# Tuning a minibinder against a Myxococcota phospholipid-binding protein

The target was a phospholipid-binding protein from Myxococcota, or possibly one domain of it.

Target sequence: MLTLGIVALGGCTKPPLAPRLAAGVGQAASITVTSPAFGGGKAIPIDNTCDGKDLFPELVISSPPDGTKSLLVIVEDPDTSSGTFTHMVAFGLSPELRKIPGGETLAGAGDDARYGLNDYQSVRYAGPCPPHGEMHRYQFRVIALDTMPKIAEGAPRARVDEAIDGHILGEGVLTGTFGH

Starting minibinder: MTVIQERLVTYFLRRFLKKYKKLNKKQKKEFDKKLKELVEKYAEDFTFEELEEEVEKAIDELLK

Backbone model:
Amino acid sequence: MLTLGIVALGGCTKPPLAPRLAAGVGQAASITVTSPAFGGGKAIPIDNTCDGKDLFPELVISSPPDGTKSLLVIVEDPDTSSGTFTHMVAFGLSPELRKIPGGETLAGAGDDARYGLNDYQSVRYAGPCPPHGEMHRYQFRVIALDTMPKIAEGAPRARVDEAIDGHILGEGVLTGTFGH
Amino acid sequence: MTVIQERLVTYFLRRFLKKYKKLNKKQKKEFDKKLKELVEKYAEDFTFEELEEEVEKAIDELLK
């Protein structure tokens, strides 16, 4: 008598994070993403979360592929009960950036840098804020595009996804954790 | 409440946690009720910044 049961171990293991990037002709290039605020797989500092100042952390990236016309940054929580929760969408960032500035706004990120709409229905970064007693992963994804997207500030995530489909040259992800 | 509204409640509770901890049990229940009411009305006439301002006003009034 073989019994195959589902082992429901809360918080023990989580599925690997799927890449956002759809493969085109050849594989998209890898971009290294780091931050002086936290290491990959490590806790995100309080001031980058709802428990503190709620400020976007500076990201540091390797050179994007040749032909990059803009950068896009997405911050996501894939560990929610309702699916992936978007904490930030920013597009139109200068392709010359190697340090994506932290802070309250997109100052220093390029004249065309704009926020899209996050899942709090706000046009900004909103930091990690999982339910009490839960520790979630947060993906800080940087995407290099072969175009300057023609999308309005505050555009919903679906509009941003539609605009960048087929334009991705490379990407990288820094993952941190947070819980309270 | 919707899932997004529940996450907004959590968000603002954490943003104002230091003030929330100063409330007594009755005041916490009053604030919890007001916070849910504000979040439920959010999409009608508030920007996010206006909602945050209203939440702060509500907890500050209780702390008087």

All structures and binding effects described here were computed, and none was measured.

## Candidate 1

Three substitutions were made in the binder's first helix: isoleucine 4 to leucine, arginine 7 to histidine and leucine 17 to glutamine. Ile4 had only grazed the target's Asp119, Arg7 had rested on its strand residue Phe85, and Leu17 had made no lasting contact.

Predicted affinity rose over the starting design, and this candidate became the running best. Leu4 packed against the target's Tyr120, His7 against Thr80, Phe85 and Tyr120, and Gln17 formed a hydrogen bond with Asp51. A leucine and a flat imidazole ring plausibly suited this aromatic patch, but the gain could not be assigned to any one substitution.

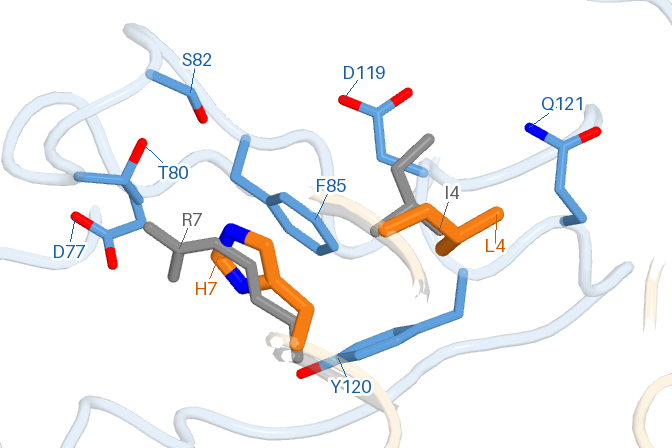
Arginine 7 to histidine and isoleucine 4 to leucine, with old side chains in gray, new ones in orange and target residues, including Thr80, Phe85 and Tyr120, in blue. Throughout, dashed lines are the polar contacts of just the one model drawn; the description keeps to bonds found in a majority of the models.

## Candidate 2

The binder's histidine 7, which lay against the target's Thr80, Phe85 and Tyr120, was changed to valine.

Predicted affinity fell sharply, so the running best kept its histidine. The variant could not be placed on the target with confidence. Valine is short, branched close to the backbone and less comfortable in a helix, and it probably could not cover the surface that the ring had covered.

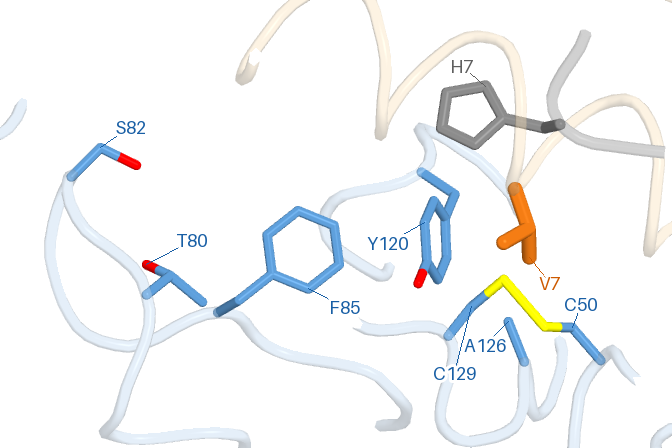
Histidine 7 to valine, near the target's Thr80, Phe85 and Tyr120.

## Candidate 3

This candidate changed leucine 4 to arginine, leucine 8 to glutamate and, in the third helix, phenylalanine 48 to serine. All three original residues had packed on the target's Tyr120, and Phe48 had also touched Ser122.

The result was a steep fall in predicted affinity, and the substitutions were dropped. No reliable binding arrangement emerged. Charged and small polar side chains had replaced the nonpolar cluster around Tyr120, which likely removed its shelter from water, although the share of each substitution remained unknown.

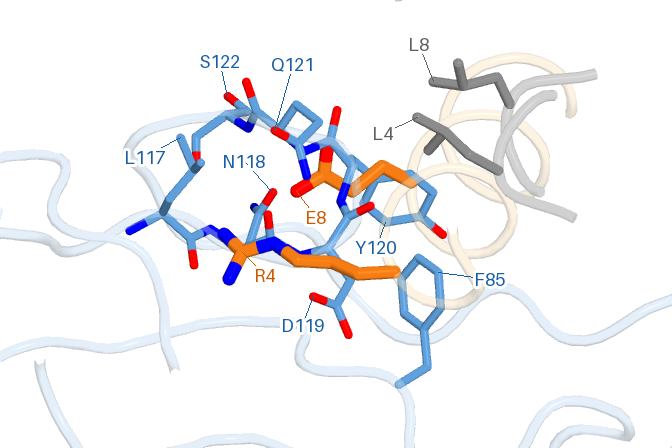
Leucine 4 to arginine and leucine 8 to glutamate, with the variant overlaid on the earlier design's pose near the target's Asp119, Tyr120 and Gln121.

## Candidate 4

Two first-helix positions changed together, tyrosine 11 to tryptophan and arginine 15 to glutamine. Tyr11 had packed among the target's Cys50, Asp54, Tyr120 and Cys129, hydrogen bonding to Asp54 and Arg124. Arg15 had touched Cys50 and Asp54 and hydrogen bonded to the backbone of Cys50 and Gly52.

Against the running best, predicted affinity fell a long way, and neither change was kept. The modelled complex was too uncertain to show contacts. Tryptophan is bulkier and lacks tyrosine's hydroxyl, while glutamine lacks arginine's reach and charge. Either could have disrupted the polar contacts with these loops.

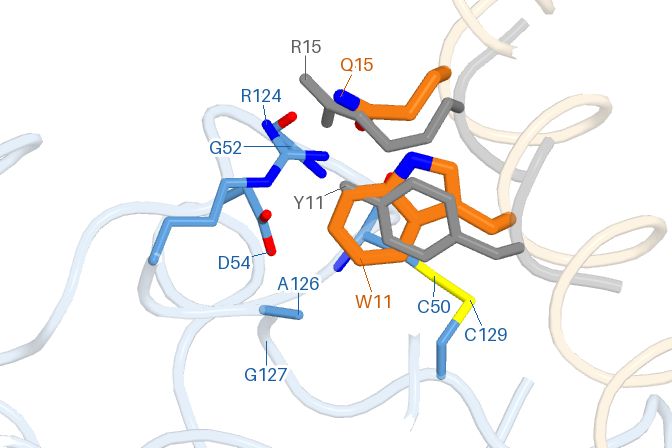
Tyrosine 11 to tryptophan and arginine 15 to glutamine, beside the target's Cys50, Gly52, Asp54 and Cys129.

## Candidate 5

The substitutions were histidine 7 to tyrosine, threonine 10 to leucine and arginine 15 to tyrosine. His7 had occupied the target's Thr80, Phe85 and Tyr120 patch, Thr10 had brushed Cys129, Pro130 and Pro131, and Arg15 had held the backbone of Cys50 and Gly52.

Predicted affinity fell heavily, leaving the running best as it was. Again there was no trustworthy pose. Larger side chains at positions 7 and 10 may have crowded the interface. The loss of Arg15, shared with the previous candidate, was also a suspect, though neither candidate tested it alone.

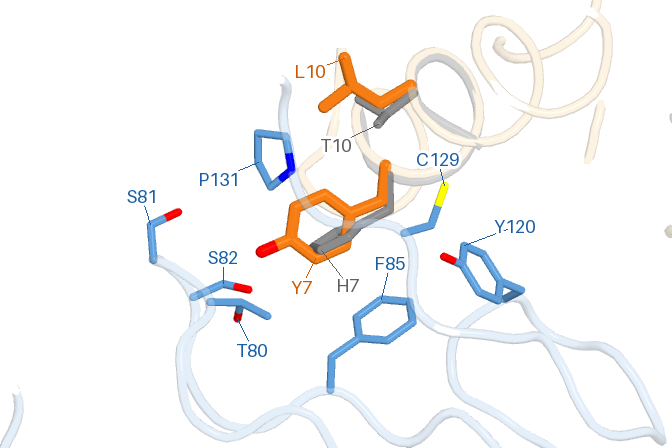
Histidine 7 to tyrosine and threonine 10 to leucine, with the variant overlaid on the earlier design's pose near the target's Phe85, Tyr120 and Pro131.

## Candidate 6

A single substitution changed tyrosine 11 to arginine. The tyrosine had sat among the target's Cys50, Asp54, Tyr120 and Cys129, with hydrogen bonds to Asp54 and Arg124.

Predicted affinity rose, making this the running best. Arg11 formed a salt bridge with the target's Asp54, hydrogen bonded to the backbone of Gly127 and still packed on Tyr120 and Cys129. Arginine's long stem apparently did much of the ring's packing, while its charged tip gave the aspartate a better partner. Neighbors shifted too: the binder's His7 gained a hydrogen bond to Ser82, and its Val3 lost touch with that serine.

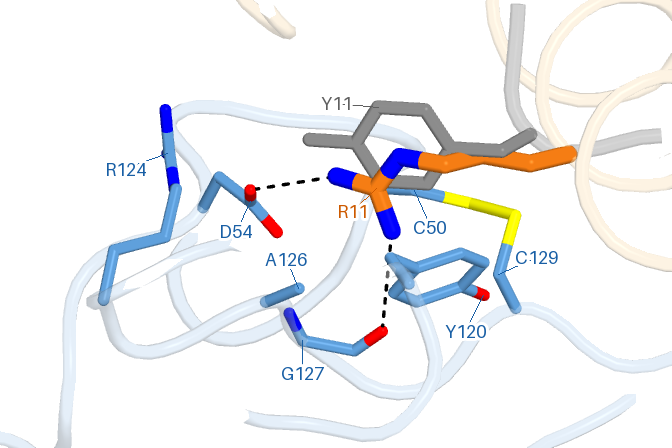
Tyrosine 11 to arginine, among the target's Asp54, Tyr120, Gly127 and Cys129.

## Candidate 7

Next came arginine 11 to glycine, at the residue that paired with the target's Asp54 and contacted Tyr120, Gly127 and Cys129.

A large fall in predicted affinity followed, and Arg11 stayed. The variant found no dependable position on the target. Glycine offers neither packing nor charge and tends to loosen helices. Since both tyrosine and arginine had supported a complex, this site seemed to need a substantial side chain with a polar tip.

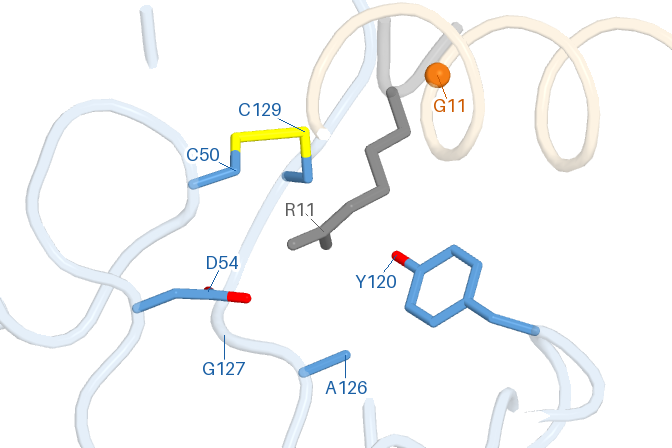
Arginine 11 to glycine, facing the target's Asp54, Tyr120 and Cys129.

## Candidate 8

This candidate combined leucine 13 to arginine with arginine 14 to tyrosine. Leu13 had barely reached the target's His132. Arg14 had formed a salt bridge with Asp51, hydrogen bonded to His180 and the Pro130 backbone, and packed against residues including Cys50, Cys129 and His132.

Predicted affinity rose, and both substitutions entered the running best. Arg13 made no persistent target contact. Tyr14 packed on the target's Cys129, His132 and His180 and hydrogen bonded to His132, while the binder's Arg11 added packing on Cys50 and Ala126. An aromatic ring beside the histidines may have outweighed the lost salt bridge, though this pair alone could not establish that.

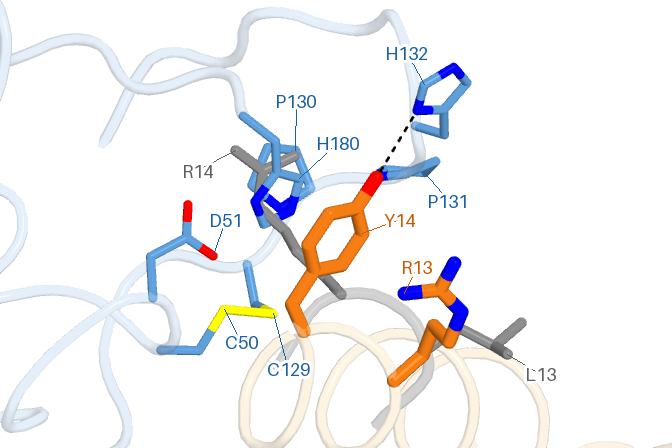
Arginine 14 to tyrosine and leucine 13 to arginine, near the target's Asp51, Cys129, His132 and His180.

## Candidate 9

Two rings were replaced, histidine 7 to serine and tyrosine 14 to glutamine. His7 had been packing on the target's Thr80 and Phe85, and Tyr14 on Cys129, His132 and His180, with a hydrogen bond to His132.

Predicted affinity fell far below that of the running best, which was retained. Ser7 touched and hydrogen bonded to the target's Tyr120, while Gln14 kept the His132 bond and packed on Cys50 and His180. The binder's Arg15 lost its hold on Cys50 and Gly52. Hydrogen bonds from these smaller side chains apparently could not make up for the lost ring packing and the disturbed neighbor.

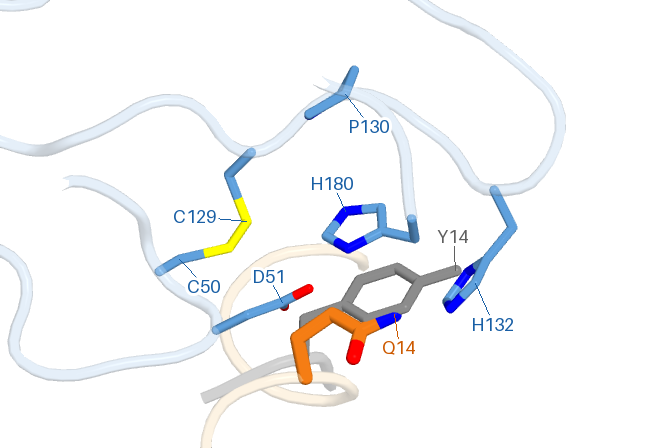
Tyrosine 14 to glutamine, beside the target's Cys50, His132 and His180.

## Candidate 10

The substitutions here were leucine 4 to lysine and glutamine 17 to tyrosine. Leu4 had packed on the target's Tyr120 and Gln121, and Gln17 had hydrogen bonded to Asp51.

The pair was discarded after predicted affinity fell steeply. Lys4 made a salt bridge with the target's Asp119 but gave up the leucine's packing, and Tyr17 had no stable partner. The binder's Tyr42 also lost its bond to the Gln121 backbone. A salt bridge near water may have been a poor trade for nonpolar contact, although the tyrosine could have contributed to the fall.

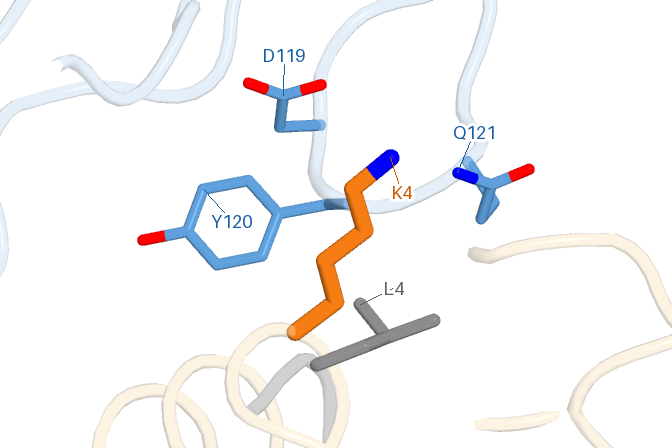
Leucine 4 to lysine, next to the target's Asp119, Tyr120 and Gln121.

## Candidate 11

The change of tyrosine 14 to arginine restored the starting residue while keeping Arg13. The tyrosine had lain against the target's Cys129, His132 and His180.

Predicted affinity fell, so Tyr14 remained. Arg14 recovered the salt bridge with the target's Asp51 and the bond to the Pro130 backbone, and it packed on Cys50, Cys129 and Phe178, but it engaged neither histidine. This isolated tyrosine as the preferred residue of the two, perhaps because a rigid ring pays less than a flexible, charged chain to settle out of water.

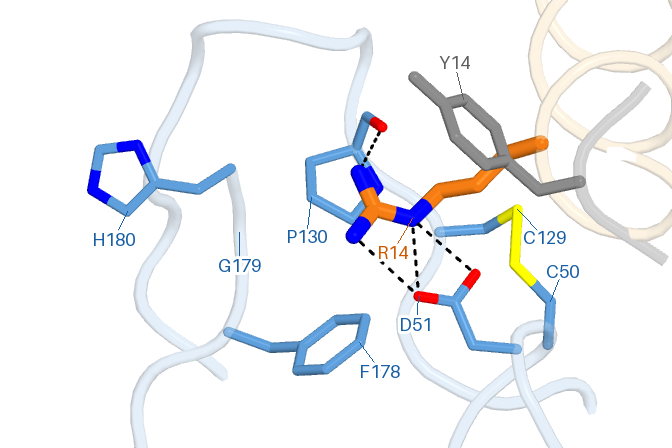
Tyrosine 14 to arginine, near the target's Asp51, Pro130, Phe178 and His180.

## Candidate 12

In the binder's third helix, glutamate 49 was changed to tryptophan. The glutamate had packed against the target's Arg124 and formed a salt bridge with it.

The substitution brought a fall in predicted affinity and was not carried forward. Trp49 still packed on Arg124, but the salt bridge was gone. Although aromatic rings can interact well with arginine, an opposite charge seemed more useful here.

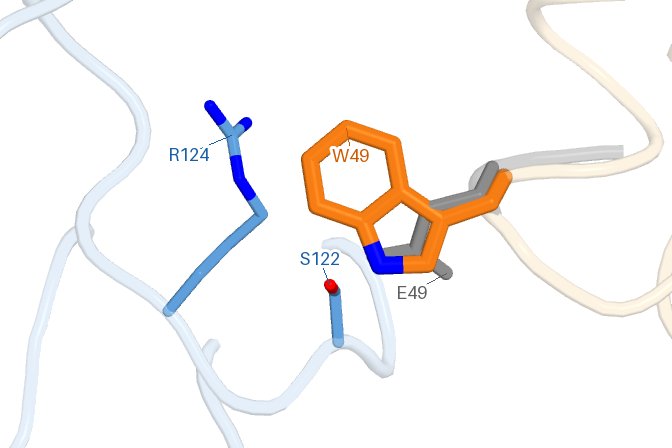
Glutamate 49 to tryptophan, beside the target's Ser122 and Arg124.

## Candidate 13

In a binder loop, alanine 43 was changed to proline. The alanine had made no consistent contact with the target.

Predicted affinity rose, and the proline joined the running best. Pro43 only grazed the target's Gln121, too little to explain the gain. Proline restricts backbone motion, so it may have steadied the neighboring Tyr42, which hydrogen bonded to the target's backbone.

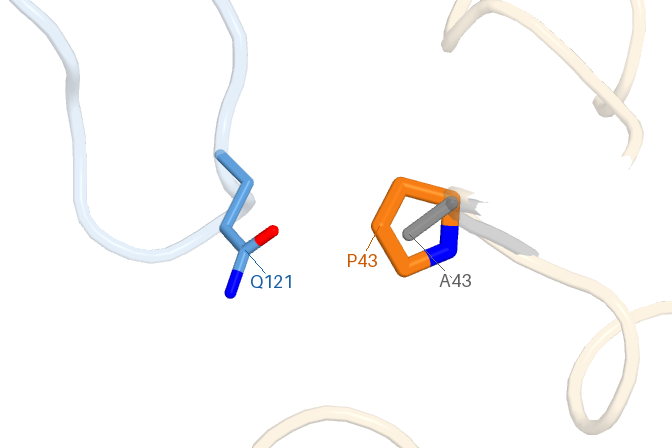
Alanine 43 to proline, near the target's Gln121.

## Candidate 14

This candidate changed glutamine 17 to glycine, at the residue that hydrogen bonded to the target's Asp51.

Predicted affinity held about level, and the running best kept Gln17. Gly17 made no regular target contact, while the binder's Tyr42 gained packing on Gln121. The Asp51 bond appeared to be worth little, as is common where water can take a partner's place.

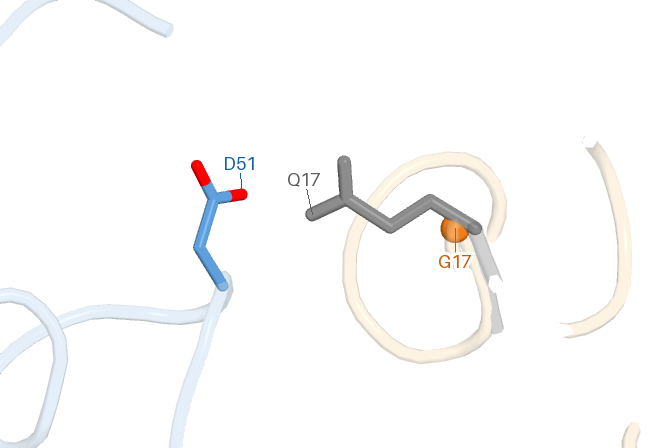
Glutamine 17 to glycine, opposite the target's Asp51.

## Candidate 15

The same partner of the target's Asp51 was changed again, this time glutamine 17 to histidine.

There was essentially no change in predicted affinity, and Gln17 stayed. His17 did not settle against the target, and the binder's Tyr14 lost its packing on Cys129. Together with the glycine result, this suggested that the glutamine's hydrogen bond was dispensable.

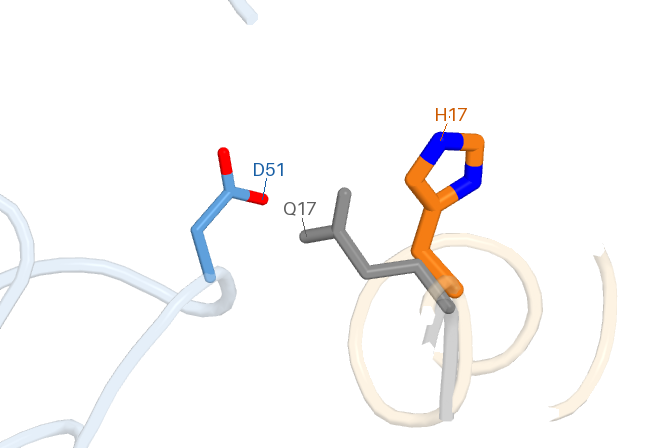
Glutamine 17 to histidine, opposite the target's Asp51.

## The overall best

Candidate 13 was the best design, with a confidently modelled interface and a predicted affinity far above that of the start. It carried the new residues Leu4, His7, Arg11, Arg13, Tyr14, Gln17 and Pro43.

Final sequence: MTVLQEHLVTRFRYRFQKKYKKLNKKQKKEFDKKLKELVEKYPEDFTFEELEEEVEKAIDELLK

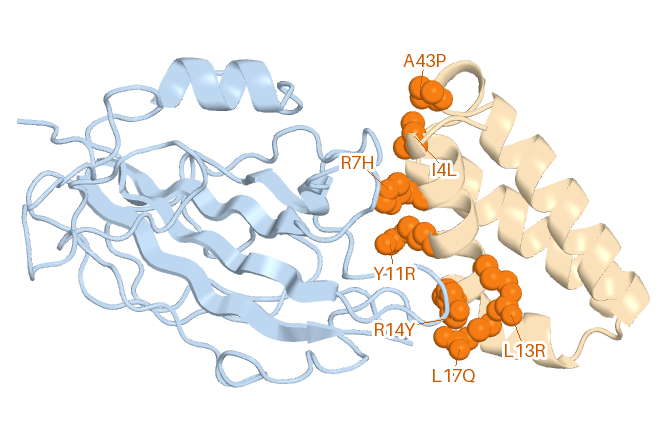
The whole final complex, with the target in pale blue, the binder in pale orange and side chains that differ from the start as orange spheres.

## What this target wanted from a binder

The predictions favored a first helix that laid one face across a site made mostly of loops. At binder position 11 they preferred arginine, long enough to pack on the target's Tyr120 and Cys129 and charged to meet Asp54, despite the like charge of Arg124 nearby. They favored tyrosine at 14, against His132 and His180, and histidine at 7, against Thr80 and Phe85.

They also supported keeping the binder's nonpolar Leu4, Leu8 and Phe48 around Tyr120, and its Arg15 on the backbone of Cys50 and Gly52, though these were changed only in combinations. Glutamate was preferred to tryptophan at 49, opposite Arg124, and proline to alanine at 43, beside Tyr42. Position 17 accepted glutamine, glycine or histidine about equally.

The predictions argued against small side chains at 7 and 11, against charged or polar replacements in the cluster around Tyr120, and against giving up packing at 4 or 14 merely to gain a salt bridge.